# Side-chain swaps in an antibody Fv against a DUF2007 domain

The binder covers a largely helical, acidic face of a DUF2007 domain-containing protein from Flavobacteriales, taking in a pair of exposed tyrosines, a hydrophobic patch and an aspartate-rich loop. All structures and outcomes here are model predictions, with no binding measured.

Target: MSELVILLQSSYLYEIEIAKSKLASRDIPSYVKNEFVNNVAVFPMSQNYVLVVSENDLEEAKKILEEDDSVDESEML

Starting Fv: VH: QVQLLQSGAELVRPGASVTLSCKASGYTFAKYAIHWVKQTPVRGLDWIGAFFALEGTSASNQKVKGRAILTADKSSSTAYMELRSLTSEDSAVYYCTRNVNIFSLGVWGTGTTVTVSS VL: DVLMTQTPLSLPVSLGGQASISCRSSQSLVQQSLIPYLEWYLQKPGQSPKLLIYKVSNRYSGVPDRFSGSGSGTDFTLKISRVETEDLGVYYCFQGTHPPPTFGGGTKLEIK

Binder residues carry the prefix H: (heavy chain) or L: (light chain) and are numbered sequentially along each chain. Unprefixed residues belong to the target. Each trial modifies the current lead, initially the starting Fv, and is compared with it.

## Trial 1: H:leucine 54 to tyrosine, L:serine 61 to asparagine

The pair ranks lower and is dropped. L:Asn61 turns a glancing contact with Asp68 into a hydrogen bond, but H:Tyr54 loses the leucine's light touch on Ser21. Nearby, H:Thr57 lets go of Leu13 and Tyr14, which may outweigh the new bond.

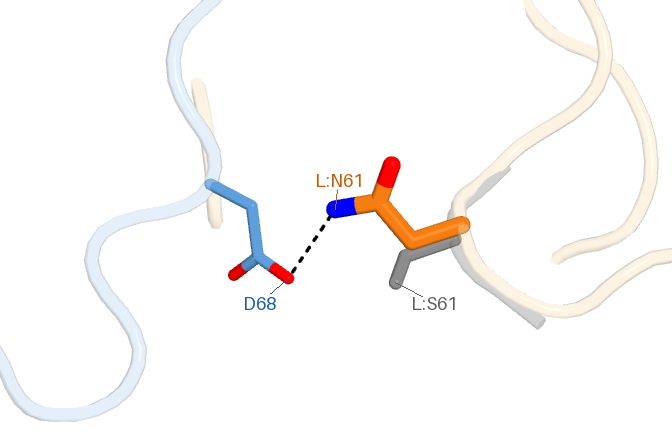
L:serine 61 to asparagine near Asp68, with the old binder overlaid on the new pose (old side chain gray, new orange, target blue). The close-ups each come from a single predicted structure, whose polar contacts are dashed; the text follows the consensus of the predictions, so the two can differ.

## Trial 2: H:phenylalanine 52 to leucine, H:glutamate 55 to lysine

This design is predicted to be advantageous and becomes the current lead. In CDR-H2, H:Leu52 keeps the phenylalanine's contacts with Glu17 and Ile18 and adds Tyr14. H:Lys55 still lies against Glu17, but without the glutamate's like charge. Closer fit and relieved repulsion are both plausible contributors.

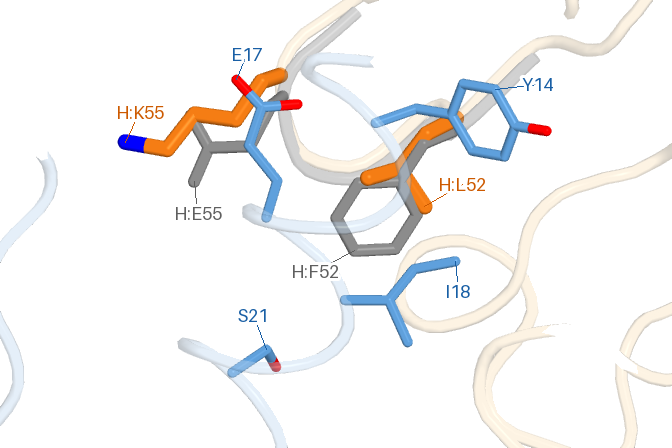
H:phenylalanine 52 to leucine and H:glutamate 55 to lysine, with Tyr14, Glu17, Ile18 and Ser21.

## Trial 3: H:arginine 98 to glutamate, H:phenylalanine 103 to tyrosine

These CDR-H3 swaps score far below the current lead and are discarded. H:Glu98 loses the arginine's hydrogen bond to the Asp69 backbone and brings negative charge toward an acidic loop. H:Tyr103 gains a hydrogen bond to Glu15 but gives up hydrophobic contact with Leu8. The binder also repositions, parting L:Pro101 from Tyr12.

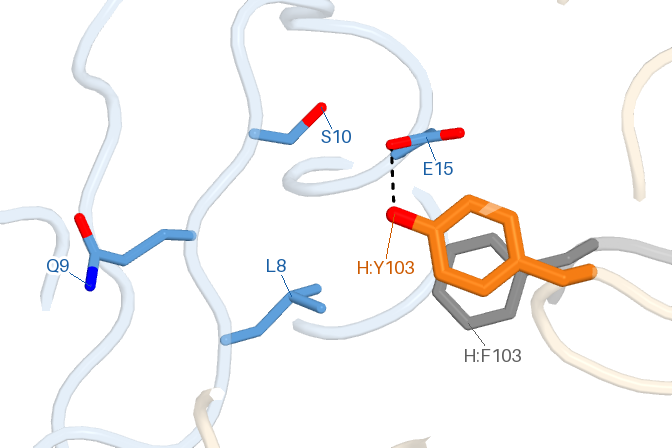
H:phenylalanine 103 to tyrosine, with Leu8, Gln9, Ser10 and Glu15.

## Trial 4: H:alanine 59 to tyrosine, L:proline 99 to valine

The combination is predicted to be severely damaging and is not kept. H:Ala59 originally sits against Tyr12 and Tyr14, and L:Pro99 against Tyr12. The variant cannot be placed reliably, so its contacts are unknown. A large ring may crowd the target's tyrosines, and losing proline may loosen CDR-L3.

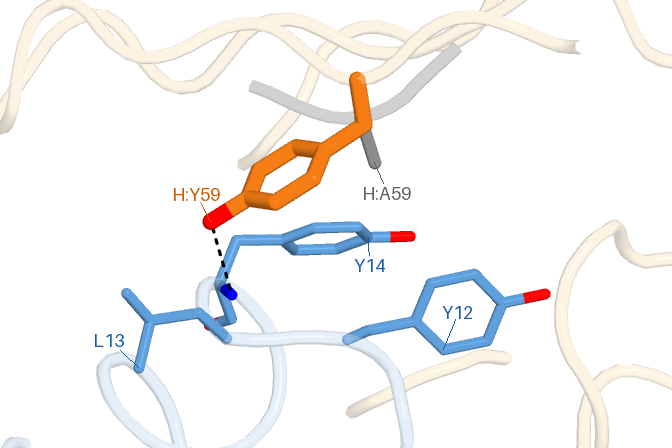
H:alanine 59 to tyrosine, with Tyr12, Leu13 and Tyr14.

## Trial 5: L:lysine 55 to histidine, L:proline 99 to asparagine

The result is computed to be unfavorable, and the current lead stands. L:His55 touches Glu66 but, being shorter and mostly neutral, lacks the lysine's salt bridge. L:Asn99 retains Tyr12 and adds hydrogen bonds to Ser10 and Ser11, while L:Pro101 loses Tyr12. The new bonds apparently fail to offset the losses.

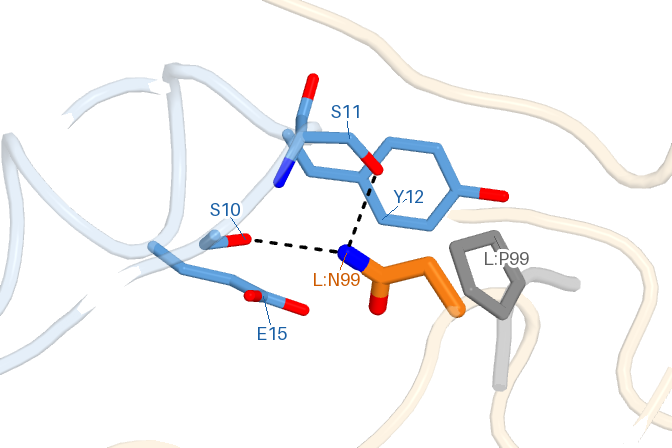
L:proline 99 to asparagine, with Ser10, Ser11, Tyr12 and Glu15.

## Trial 6: H:threonine 57 to tyrosine, H:arginine 98 to aspartate

This variant ranks much lower and is set aside. H:Tyr57 still covers Leu13, Tyr14 and Glu17 but lacks the threonine's hydrogen bond to Glu17. H:Asp98 forfeits the bond to the Asp69 backbone. In the altered orientation, H:Lys55 forms a salt bridge with Glu17, but H:Tyr32 leaves Asp69 and L:Pro101 leaves Tyr12.

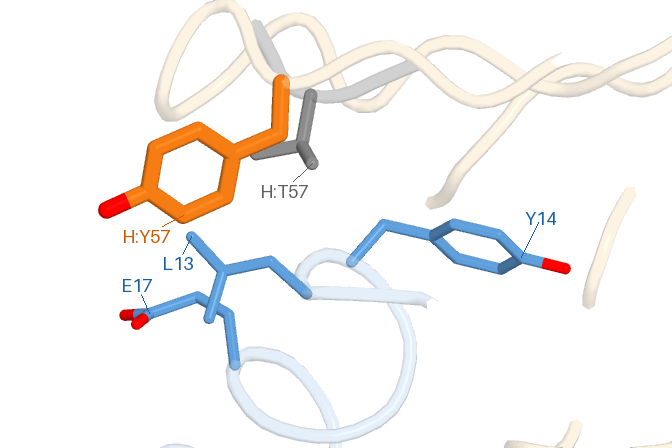
H:threonine 57 to tyrosine, with Leu13, Tyr14 and Glu17.

## Trial 7: H:alanine 33 to valine, H:arginine 98 to proline

Together these are computed to be highly unfavorable, and neither is retained. No dependable binding geometry emerges. H:Ala33 lies against Tyr14, where a branched side chain may not fit, and proline cannot reproduce the arginine's bond to Asp69. Every replacement of H:Arg98 accompanies a large drop, though always alongside another swap.

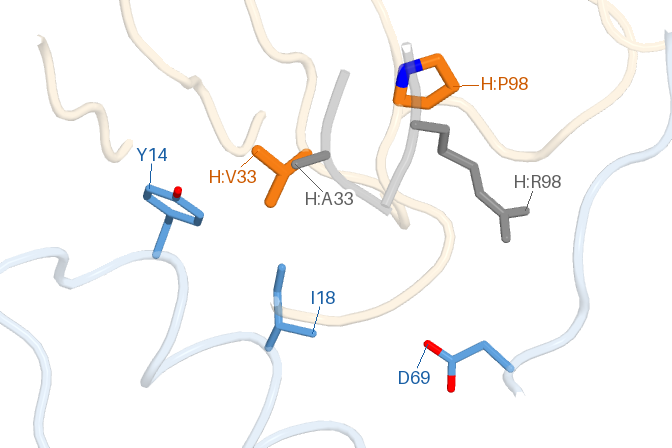
H:alanine 33 to valine and H:arginine 98 to proline, with Tyr14, Ile18 and Asp69.

## Trial 8: H:lysine 31 to alanine, H:leucine 52 to tyrosine

The design scores below the current lead, which stays. H:Ala31 loses the lysine's faint contacts with Ile18 and Ser21, along with its positive charge. H:Tyr52 meets Glu17 and Ile18 but misses Tyr14, as the starting phenylalanine does, suggesting that leucine fits here better than a ring.

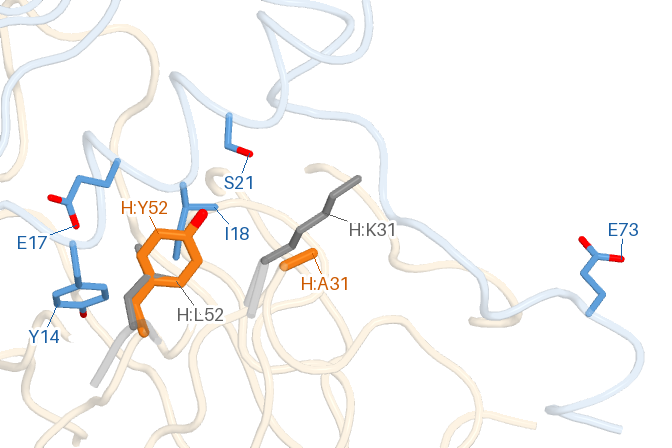
H:leucine 52 to tyrosine and H:lysine 31 to alanine, with Tyr14, Glu17, Ile18 and Ser21.

## Trial 9: H:tyrosine 32 to glycine, H:alanine 50 to leucine

A large fall in rank rules this pair out. H:Gly32 has no ring to rest against Asp69 and only grazes Ile18. H:Leu50 keeps the alanine's contact with Tyr14, but its bulk may help displace the binder. H:Trp47 loses Tyr12 and H:Thr57 loses Leu13 and Tyr14, although H:Val2 gains a backbone bond with Ser70 and H:Lys55 a salt bridge with Glu17.

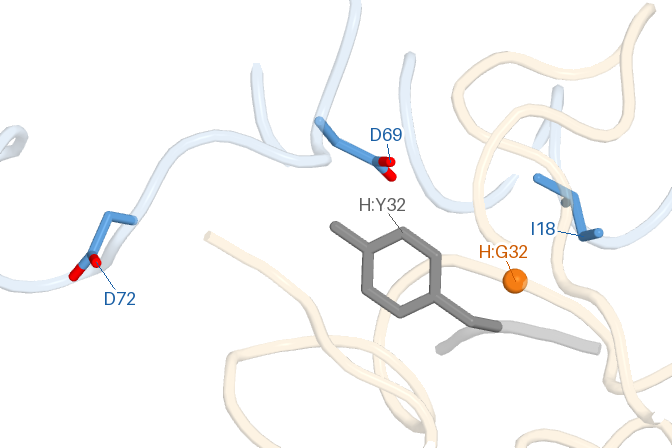
H:tyrosine 32 to glycine, with Ile18, Asp69 and Asp72.

## Trial 10: H:glycine 26 to histidine, L:proline 99 to isoleucine

These swaps are predicted to be damaging and are left behind. H:His26, like the glycine, only brushes the acidic tail around Asp72. L:Ile99 keeps Tyr12 and adds Ser11, so contacts do not explain the decline. All designs replacing L:Pro99 rank lower, consistent with a role in shaping the loop, but none isolates it.

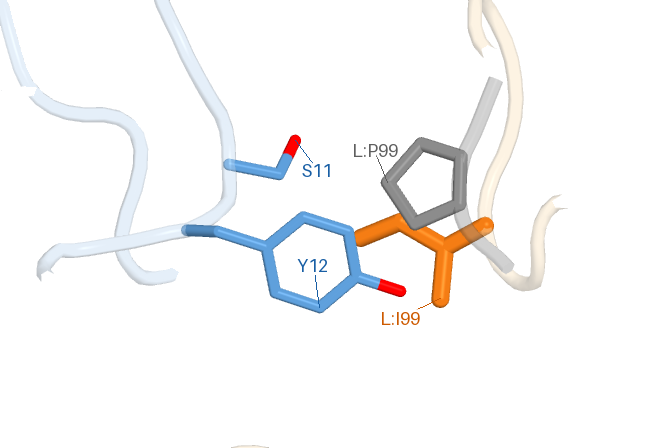
L:proline 99 to isoleucine, with Ser11 and Tyr12.

## Trial 11: H:tyrosine 27 to tryptophan, H:leucine 52 to proline

The variant scores far below the current lead and goes no further. Beforehand, H:Tyr27 contacts Asp72, and H:Leu52 spans Tyr14, Glu17 and Ile18. Afterward, the binder's placement is too uncertain to interpret. Proline may distort CDR-H2, though the larger tryptophan could also contribute.

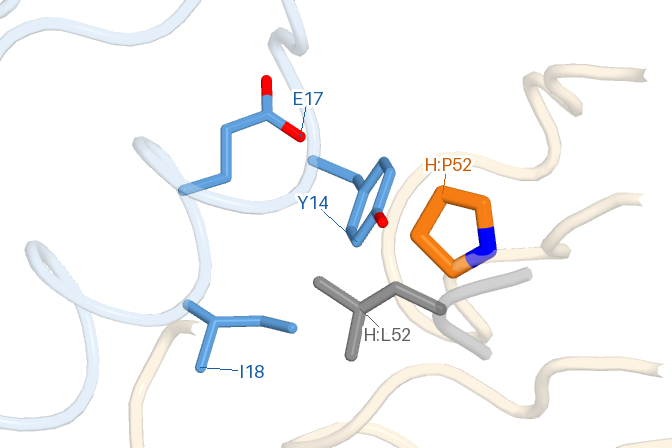
H:leucine 52 to proline, with Tyr14, Glu17 and Ile18.

## Trial 12: H:alanine 59 to serine, L:leucine 34 to methionine, L:tyrosine 60 to arginine

This set ranks higher and is carried forward as the current lead. H:Ser59 remains small and preserves contact with Tyr12 and Tyr14. L:Met34 reaches Lys62, Leu65 and Glu66, where leucine makes no lasting contact. L:Arg60 replaces simple contact with Asp68 by a salt bridge and also hydrogen-bonds to Ser70.

CDR-H3 engages further too: H:Arg98 forms a salt bridge with Asp69, H:Val100 meets Asp68 and H:Asn101 meets Glu66. Better charge pairing is a plausible explanation, but the swaps are not separated.

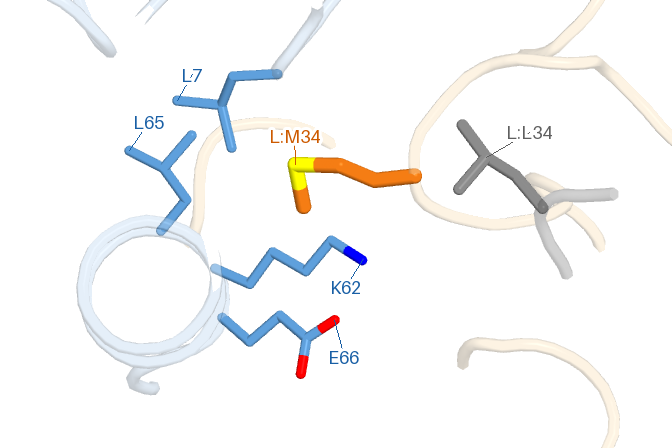
L:leucine 34 to methionine, with Leu7, Lys62, Leu65 and Glu66, the old binder overlaid on the new pose.

## Trial 13: L:serine 33 to arginine, L:serine 61 to valine

Both together are predicted to be tolerated, leaving the current lead in place. L:Arg33 settles against Leu8, which the serine only skims. L:Val61 trades a marginal contact with Met76 for one with Val71. These rim contacts appear to matter little.

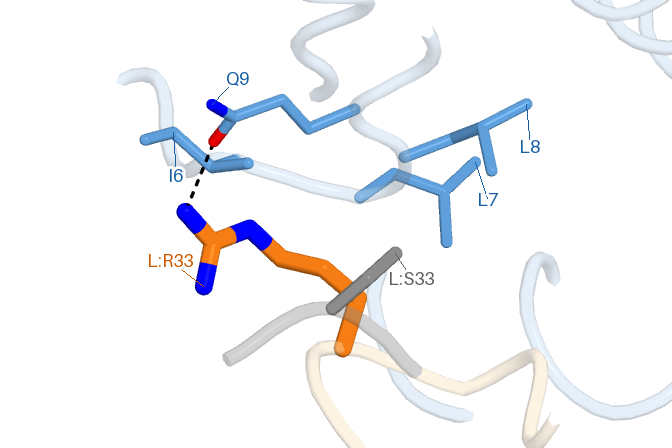
L:serine 33 to arginine, with Ile6, Leu7, Leu8 and Gln9.

## Trial 14: L:serine 33 to asparagine, L:methionine 34 to glycine

The design ranks about level with the current lead and is not adopted. Neither new residue holds on to the target, and H:Val100 loses contact with Ser70. Giving up the methionine's contacts with Lys62, Leu65 and Glu66 costs little, suggesting that it is not the main source of the gain in trial 12.

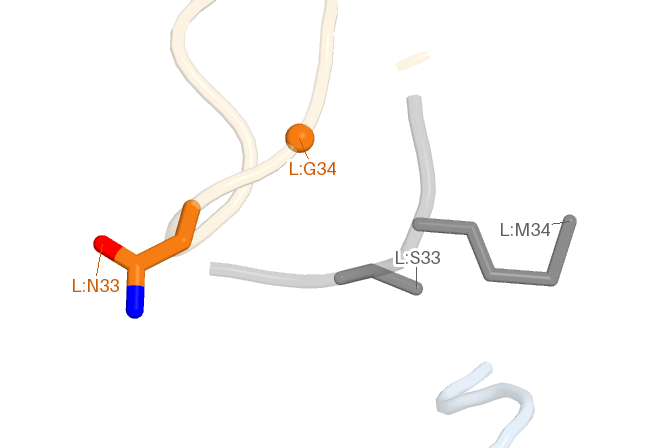
L:methionine 34 to glycine and L:serine 33 to asparagine, old binder overlaid on the new pose, with no target residue near enough to draw.

## Trial 15: L:threonine 97 to leucine, L:proline 101 to lysine

These CDR-L3 swaps are computed to be favorable and join the current lead. L:Leu97 lightly touches Ser11 and Tyr12, where threonine makes no persistent contact. L:Lys101 keeps the proline's contact with Tyr12, adds a backbone hydrogen bond to it and forms a salt bridge with Glu15. L:Met34 loses Leu65. The lysine's interactions offer the likelier explanation, though it is not tested alone.

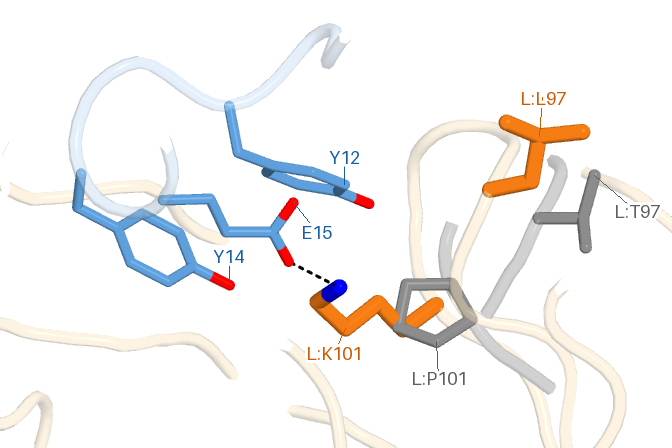
L:proline 101 to lysine and L:threonine 97 to leucine, with Tyr12, Tyr14 and Glu15.

## The resulting design

The best design combines the swaps from trials 2, 12 and 15. It ranks far above the start, with a confidently predicted interface.

Final Fv: VH: QVQLLQSGAELVRPGASVTLSCKASGYTFAKYAIHWVKQTPVRGLDWIGAFLALKGTSSSNQKVKGRAILTADKSSSTAYMELRSLTSEDSAVYYCTRNVNIFSLGVWGTGTTVTVSS VL: DVLMTQTPLSLPVSLGGQASISCRSSQSLVQQSMIPYLEWYLQKPGQSPKLLIYKVSNRRSGVPDRFSGSGSGTDFTLKISRVETEDLGVYYCFQGLHPPKTFGGGTKLEIK

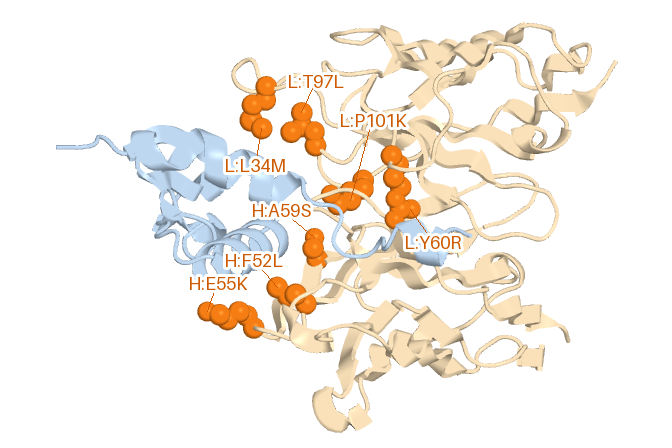
The final complex, with the target pale blue, the binder pale orange and side chains differing from the start as orange spheres.

## What the predictions favor

Around Tyr12 and Tyr14, the predictions favor small side chains at H:33, H:50 and H:59, flanked by H:His35, H:Trp47 and L:Pro99. Along the adjoining helix, they favor leucine at H:52 and a compact hydrogen-bonding threonine at H:57. H:Ile102 covers Ile18, Ala19 and Leu65, while H:Phe103 supplies a hydrophobic ring for Leu8.

The acidic surface appears to suit long, positively charged side chains: H:Lys55 beside Glu17, L:Lys101 at Glu15, L:Lys55 at Glu66 and L:Arg60 at Asp68. Asp69 is held by H:Tyr32 and the H:Val100 backbone, and arginine is the preferred residue at H:98. L:33 and L:34 seem permissive.

The predictions disfavor bulk around the target's tyrosines, acidic residues facing its carboxylates, proline at H:52 or H:98, and new hydrogen bonds that come with lost packing or salt bridges. Because every trial combines swaps, these position-by-position preferences remain inferences.